The site on this bacterial DUF7660 domain-containing protein poses a mixed chemical problem: aromatic side chains that favor burial lie among acidic ones that favor water, spread over helices and loops. An antibody Fv has to accommodate both. All structures and outcomes here are computed predictions, untested by experiment.

Target sequence: MSGSDDLDELLERVNDEQSFIAFIQALGADFALERTMNEPLSPYGLGALGWENGSVDAFLEAAGAWAIDSSRLVGADVSSANVWQRCASILLAGKFYE

Starting Fv: VH: EVQLVQSGAEVKKPGSSVKVSCKASGGSLRHQTFSWVRQAPGQGLEWMGVIIGMLGIINYAQKFQGRVTITADESTSTAYMELSSLRSEDTAVYYCARAVGIRRPGSLAYWGQGTLVTVSS VL: NFMLTQPHSVSESPGKTVTISCTRSSGDIDDNDVQWYQQRPGSAPTTVIYENNKRPSGVPDRFSGSIDSSSNSASLTISGLKTEDEADYYCQSADDSRYIVVFGGGTKLTVL

Predicted starting complex, target first:
């Protein structure tokens, strides 16, 4: 399984501190893998695994923005089974959400 | 690399429906944002609707409200647009287009090849 | 809710510079990014400018985009005009808070 598909599967299983820690470690490993792949960037500056936010400040801003946007939307498919999964979803948004 | 491959041309009668598919490469559909845009012969580009990844938001242009349905099938990496109650003025090339980012619908970086839908009696 | 107005056609000679305007009818042009697409007959549109003034890699630097707040408009400028630039050009913006996309009517560029 490649990058974001692996992270989505892990996210679905996040339900406690241990699975959340595993998710954080997988998210960090996904970034590290992209940096080692030496693939050409897309015409719009994206890496092979789709990281849009390559600095801590950009990552955290994106995660926060998604958290706010997802909390405001009636009927949005952002419900989480538990708080650990909600936090993992917010962190995953740090990768993509701009 | 991102590729969007659309289903083939269709000929439809007035009053029927058409469902155009758009198969995407380059990652999970839930992490991507797609718009559907059509172009009648000799006319300009007309936005029909968008599906926003990670939020699950679908929004339609007012002109098409009630007639258009946009869906996605993650297991096949395929987005769909269905237009019902077809009229002759719905004859157009239908495009899927993927946004550069996820958060905003407007930066359409990648375009499918287009699907000609002809509505005639 | 807003419209983007472009001239129907423009023409200019090879080697010269052309500017295609895109005027927003209501709200501020600065509120949302403007994109520009090139479309040749029988082909899908391709992006030449995104985020007001950025070029995707592979687009020649003779394509440039700009915003003019005082006229509430965006412009696509093509310098050193070549015959292969003959195409239809569309500006596009959005209302990101409402998830709405708006295209301009398109401009046919003829290179004489």
């Amino acid at each position: 399984m490649s990058g974001s598909d692996d992270l989505d599967e892990l996210l679905e299983r996040v339900n406690d501190e241990q699975s959340f820690i595993a998710f954080i470690q997988a998210l960090g490993a996904d970034f590290a893998l992209e940096r080692t792949m030496n693939e050409p960037l897309s015409p719009y500056g994206l890496g092979a695994l789709g990281w849009e936010n390559g600095s801590v400040d950009a990552f955290l801003e994106a995660a926060g923005a998604w958290a706010i946007d997802s909390s405001r939307l009636v009927g949005a498919d952002v419900s989480s089974a538990n708080v650990w999964q909600r936090c993992a979803s917010i962190l995953l948004a740090g990768k993509f959400y701009e | 690399e991102v590729q969007l491959v659309q289903s083939g041309a269709e000929v439809k009668k007035p009053g029927s429906s058409v469902k155009v598919s758009c198969k995407a490469s380059g990652g999970s559909l839930r992490h991507q944002t797609f718009s559907w845009v059509r172009q009648a012969p000799g006319q300009g580009l007309e936005w029909m609707g968008v599906i926003i990844g990670m939020l699950g938001i679908i929004n339609y242009a007012q002109k098409f409200q009630g007639r258009v349905t946009i869906t996605a099938d993650e297991s096949t990496s395929t987005a769909y647009m269905e237009l019902s109650s077809l009229r002759s003025e719905d004859t157009a090339v239908y495009y899927c287009a993927r946004a550069v980012g996820i958060r905003r619908p407007g930066s359409l970086a990648y375009w499918g090849q287009g699907t000609l839908v002809t509505v005639s009696s | 809710n807003f419209m983007l107005t472009q001239p129907h056609s423009v023409s200019e000679s090879p080697g010269k510079t052309v500017t295609i305007s895109c005027t927003r009818s209501s709200g501020d042009i600065d509120d949302n990014d403007v994109q520009w697409y090139q479309q040749r007959p029988g082909s899908a549109p391709t992006t030449v400018i995104y985020e007001n003034n950025k070029r995707p890699s592979g687009v020649p630097d003779r394509f440039s985009g700009s915003i003019d707040s005082s006229s509430n408009s965006a412009s696509l400028t093509i310098s050193g005009l070549k015959t292969e630039d003959e195409a239809d050009y569309y500006c596009q913006s959005a209302d990101d808070s409402r998830y709405i996309v708006v295209f301009g009517g398109g401009t046919k560029l003829t290179v004489l």

Binder residues carry H: or L: for the heavy or light chain, and target residues have no prefix. Numbering is sequential along each chain, not by an antibody scheme. Each mutant is built on the best design so far, the incumbent, and compared with it.

The first mutation is H:R30Y in CDR-H1, where the arginine forms a salt bridge with D8. Should it be made, recognition of the target is predicted to continue unaltered. The tyrosine only grazes W66, while H:M54 loses F96 and H:R103 loses its salt bridge with D69. The bridge from H:R30 appears dispensable, but the starting design stays.

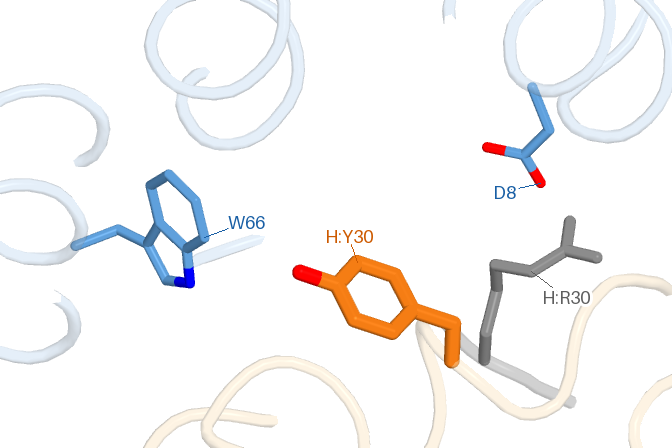
H:R30Y with D8 and W66, showing the old side chain in gray, the new one in orange and target residues in blue. In every panel, a dashed line is a polar contact in that particular model; the text follows the consensus of the predictions, so the two can differ.

The next mutant pairs H:I57L in CDR-H2 with H:V100I in CDR-H3, whose original residues rest against L73 and Y44, respectively. Of the two, incumbent and mutant, the better predicted binder is the mutant, and both mutations are carried forward. Each keeps its partner, while H:A109 gains a backbone hydrogen bond to Y44 and L:P56 meets P43. A better seat for the Y44 loop is plausible, though neither mutation can be credited alone.

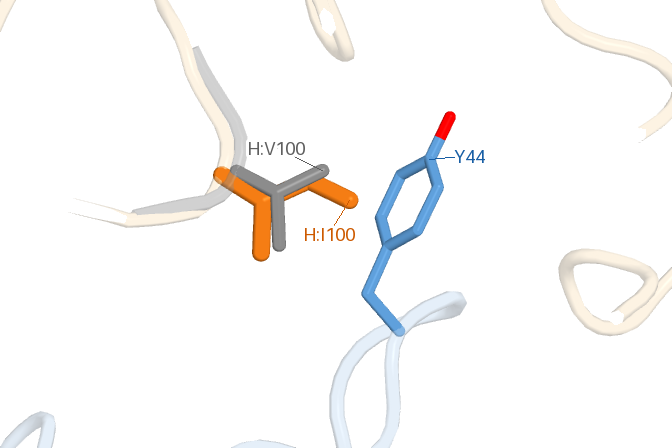
H:V100I beside target residue Y44.

H:M54I alters a CDR-H2 methionine that lies against W66, A93 and F96 and makes a backbone hydrogen bond to W66. If it is applied, binding is expected to stay flat, so methionine remains. Isoleucine keeps the hydrogen bond and trades A93 for Y97. Elsewhere, H:L57 reaches G75 and A76, L:Y99 takes over L73 from H:L55, and H:R30 loses a salt bridge with E12. The patch seems to accept another aliphatic residue of similar size.

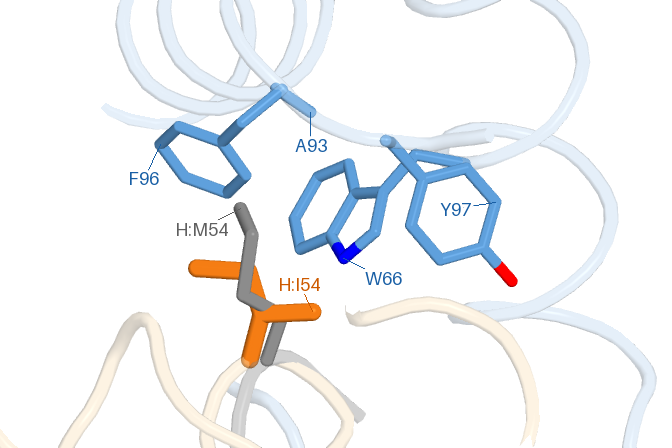
H:M54I among W66, A93, F96 and Y97.

H:R30N and H:R103D come together. In the incumbent, H:R30 pairs with E12, while H:R103 in CDR-H3 forms a salt bridge with D69, lies along Y97 and E98, and shares a backbone hydrogen bond with E98. Should both be made, predicted recognition deteriorates sharply, and the pair is dropped. The modelled complex is too uncertain for new contacts to be assigned. An aspartate near D69 and E98 would probably be repelled, but this mutant cannot apportion the blame.

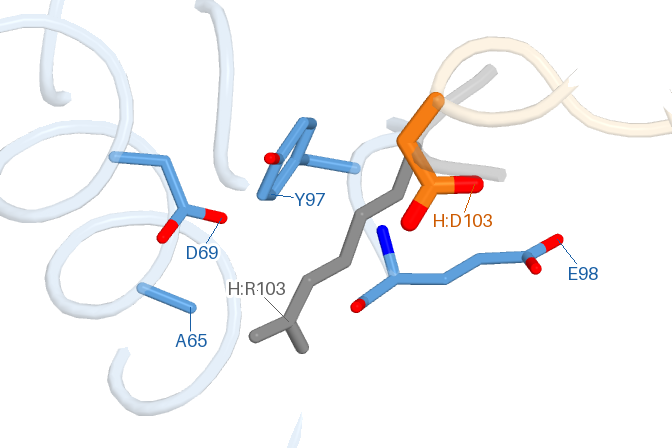
H:R103D with A65, D69, Y97 and E98.

L:Y99N replaces a CDR-L3 tyrosine that just brushes D69. Between incumbent and mutant, neither is predicted to bind better, and tyrosine stays. Asparagine finds no lasting contact. H:L55 gains W66, while the H:R103 bridge to D69 and the L:P56 contact with P43 disappear. The position is probably too peripheral to matter much.

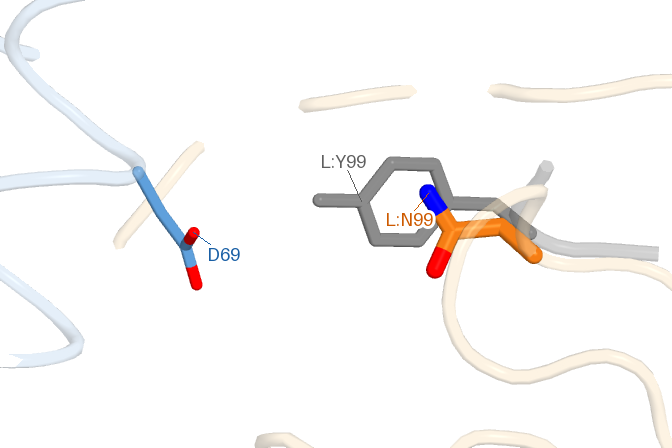
L:Y99N near target residue D69.

H:I102R puts a charge in CDR-H3 where isoleucine leans on F96. If it is applied, predicted binding goes up, and the mutant becomes the incumbent. Arginine still touches F96 and adds a salt bridge with E52 and a backbone-to-backbone hydrogen bond with E98. Y97 passes from H:L55 to H:M54, and H:R30 releases E12. Arginine likely suits this spot because its hydrocarbon stem preserves the packing while its charged tip reaches an acid.

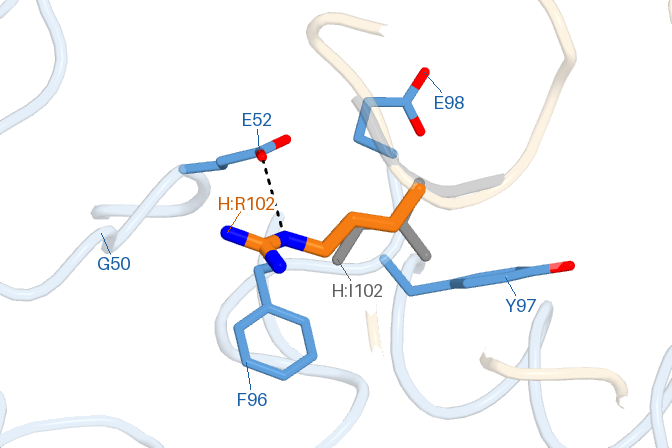
H:I102R with G50, E52, F96, Y97 and E98.

H:M54Y introduces a ring where methionine now contacts W66, A93, F96 and Y97. Should it be made, recognition is expected to deteriorate, so it is set aside. Tyrosine touches the same residues and H:L55 regains Y97, but the backbone hydrogen bond to W66 is lost. A rigid, larger side chain may fit this patch less comfortably than methionine or isoleucine.

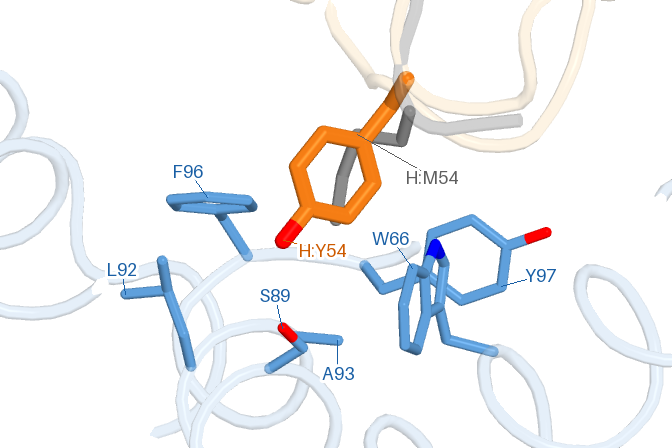
H:M54Y among W66, L92, A93, F96 and Y97.

H:R103V shortens the arginine that engages D69, Y97 and E98. Of the two designs, the better predicted binder is the incumbent, by a wide margin. Valine retains only Y97, giving up the salt bridge and both the packing and the backbone bond with E98, and H:L55 comes away from D69. Since earlier mutants lose the D69 bridge without penalty, the arginine's value probably lies in its reach, packing and charge together.

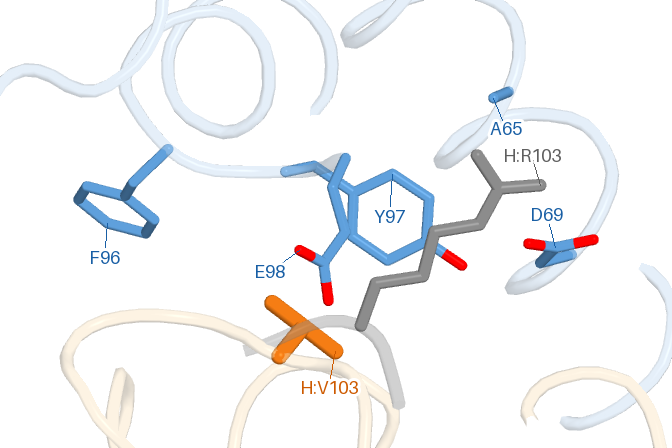
H:R103V with A65, D69, F96, Y97 and E98.

H:M54W places tryptophan in the methionine's seat among W66, A93, F96 and Y97. If it is applied, computed binding goes down steeply, and methionine is kept. Tryptophan preserves those contacts and the backbone hydrogen bond, and also reaches L92, while H:R30 recovers E12. The contacts do not explain the loss. Crowding would fit the series, since isoleucine is tolerated, tyrosine is worse and tryptophan is far worse.

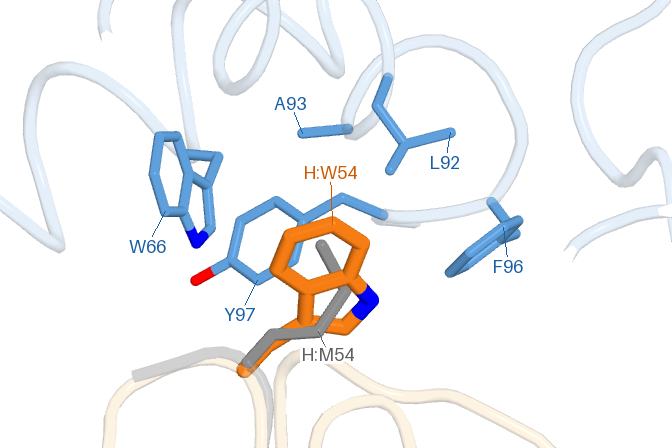
H:M54W among W66, L92, A93, F96 and Y97.

H:S28R lengthens a CDR-H1 serine that scarcely reaches D5. Should it be made, recognition is predicted to improve, and the mutation is carried forward. Arginine lies against D5 and D8 and forms salt bridges with both. These acids sit about a helical turn apart, which likely lets a long cationic side chain serve them together.

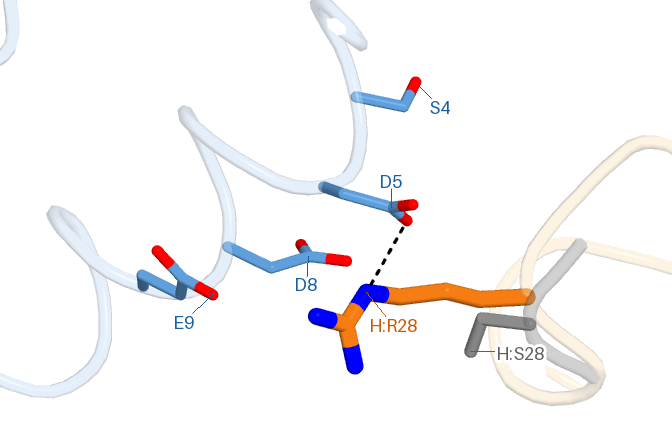
H:S28R with S4, D5, D8 and E9.

H:G101R adds a side chain to a CDR-H3 glycine in marginal contact with E98. Of incumbent and mutant, the better modelled binder is the mutant, which takes over. The arginine forms a salt bridge with E52 and rests on E98. H:R101, H:R102 and H:R103 now run consecutively, and the nearby target acids presumably offset their mutual repulsion.

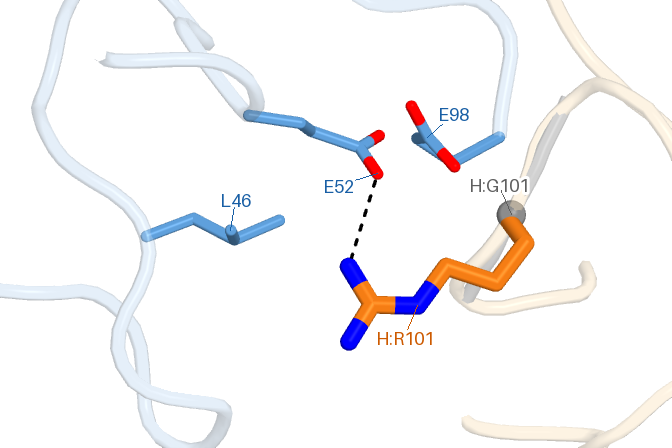
H:G101R with L46, E52 and E98.

H:I100V and H:R101G restore starting residues where isoleucine meets Y44 and arginine engages E52 and E98. If both are applied, predicted binding goes down, so the incumbent stands. Valine still touches Y44, but glycine loses E52 and hardly reaches E98, and the backbone hydrogen bond from H:A109 to Y44 vanishes. Losing the arginine likely contributes, given its benefit alone, while the valine's share is unresolved.

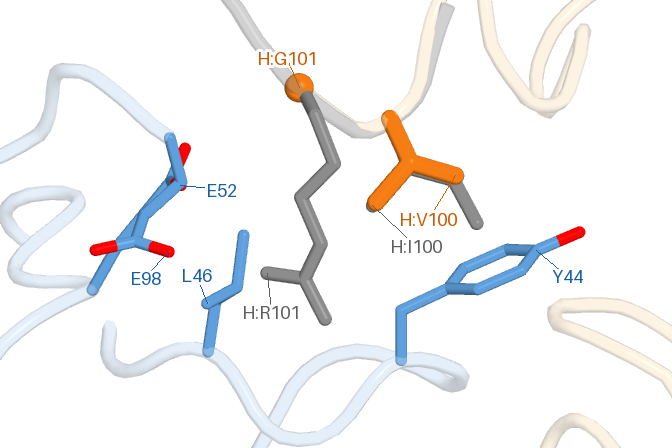
H:I100V and H:R101G with Y44, L46, E52 and E98.

L:Y50K changes a framework tyrosine that sits against Y44 and hydrogen-bonds to its backbone. Should it be made, modelled recognition deteriorates, and tyrosine is retained. Lysine still contacts Y44 but makes no such bond, and packing against P43 shifts from L:P56 to L:S57. A flexible, charged chain is probably a poorer neighbor for Y44 than a ring, and it finds no acid to pair with.

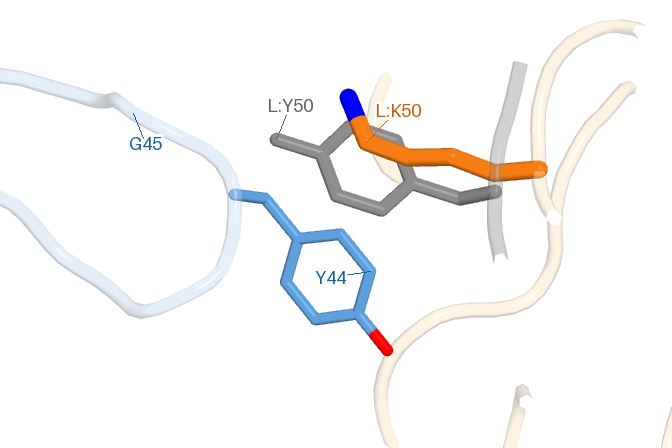
L:Y50K beside Y44 and G45.

H:H31V replaces a CDR-H1 histidine that rests on F96. Of the two, the better binder is expected to be the incumbent, which stays. Valine also touches F96, so the contacts leave the difference unexplained. The flat imidazole may cover the aromatic surface better than a short, branched side chain.

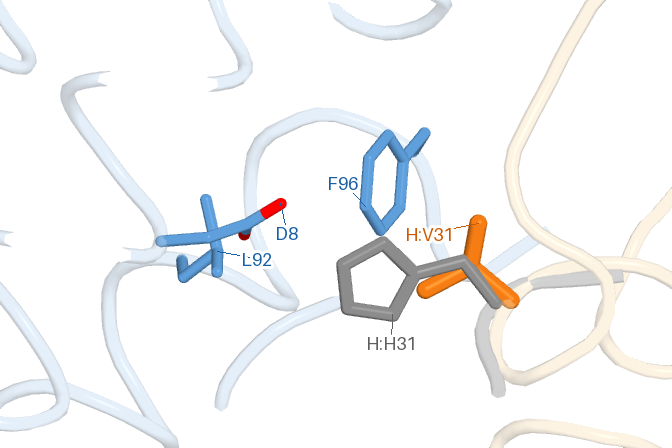
H:H31V with D8, L92 and F96.

L:Y50F removes the hydroxyl from the tyrosine that lies against Y44 and bonds to its backbone. If it is applied, predicted binding stays flat, and the incumbent is unchanged. Phenylalanine keeps the packing without the hydrogen bond. Taken with the lysine result, this suggests that the ring matters more than the hydroxyl.

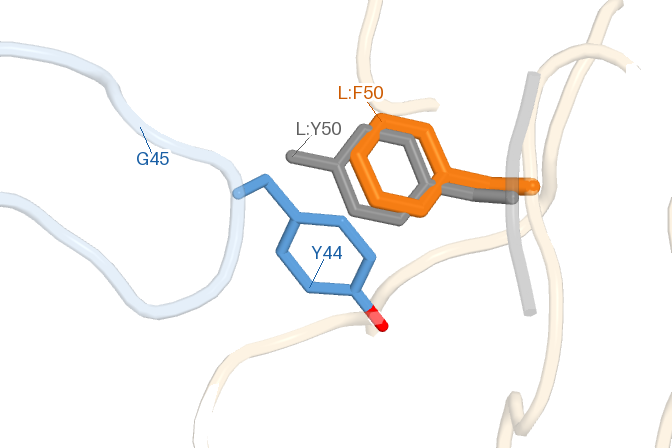
L:Y50F beside Y44 and G45.

L:D30G removes a CDR-L1 aspartate that has no stable contact with the target. Should it be made, recognition is expected to continue unaltered, and aspartate stays. Glycine finds no partner either. Removing a negative charge away from the interface seems to offer little, even against an acidic site.

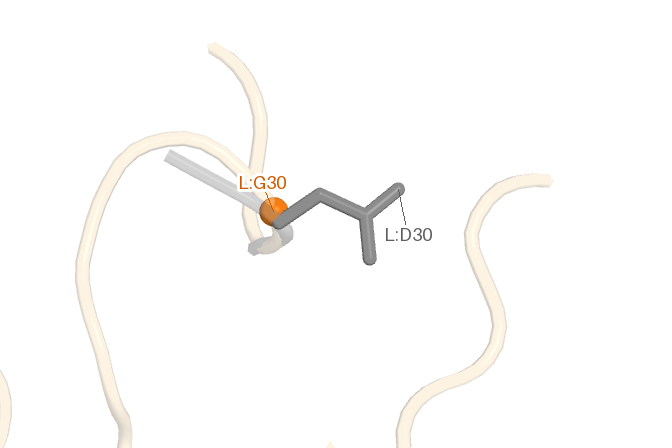
L:D30G, with no target residue close enough to be drawn.

H:I100L moves the branch point of the CDR-H3 side chain that touches Y44. Between incumbent and mutant, neither is the better predicted binder, so isoleucine remains. Leucine makes the same contact, which suggests that the exact branching is unimportant here.

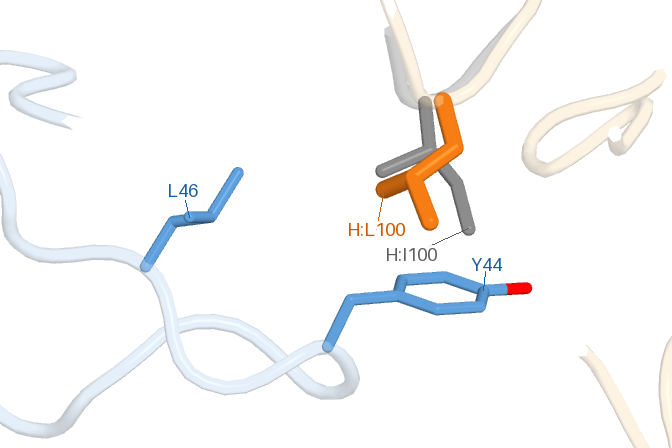
H:I100L with Y44 and L46.

The best design overall carries H:S28R, H:I57L, H:V100I, H:G101R and H:I102R, with the light chain unchanged. It is predicted to bind far better than the start, and its interface is modelled with confidence.

Final Fv: VH: EVQLVQSGAEVKKPGSSVKVSCKASGGRLRHQTFSWVRQAPGQGLEWMGVIIGMLGLINYAQKFQGRVTITADESTSTAYMELSSLRSEDTAVYYCARAIRRRRPGSLAYWGQGTLVTVSS VL: NFMLTQPHSVSESPGKTVTISCTRSSGDIDDNDVQWYQQRPGSAPTTVIYENNKRPSGVPDRFSGSIDSSSNSASLTISGLKTEDEADYYCQSADDSRYIVVFGGGTKLTVL

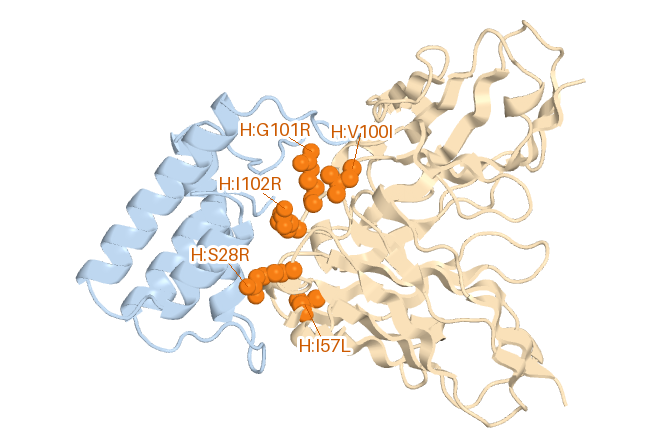
The final complex, with the target in pale blue, the binder in pale orange and side chains that differ from the start as orange spheres.

The predictions favor long, positively charged side chains placed where they can reach the target's acids. H:R101 and H:R102 share E52 while lying against E98 and F96, respectively, and H:R103 spans D69, Y97 and E98. H:R28 pairs with D8, although its bridge to D5 is absent from the final model. By comparison, H:R30, L:D30 and L:Y99 each tolerate the single substitution tried.

The nonpolar surfaces appear to call for a matched fit. The patch formed by W66, A93, F96 and Y97 favors a medium-sized, nonaromatic residue such as H:M54 or isoleucine, with H:H31 beside F96 and H:L55 and H:L57 covering L73. Y44 is held between the chains by H:I100, H:A109, H:Y110, L:T47, L:Y50 and L:P56, while L:S57 bonds to the backbone of P43. There, leucine can stand in for H:I100 and phenylalanine for L:Y50.

The predictions argue against bulky aromatics in place of H:M54, a short or probably an acidic residue in place of H:R103, valine for H:H31, and lysine for L:Y50. They favor adding positive charge where it meets a carboxylate and preserves the packing already there.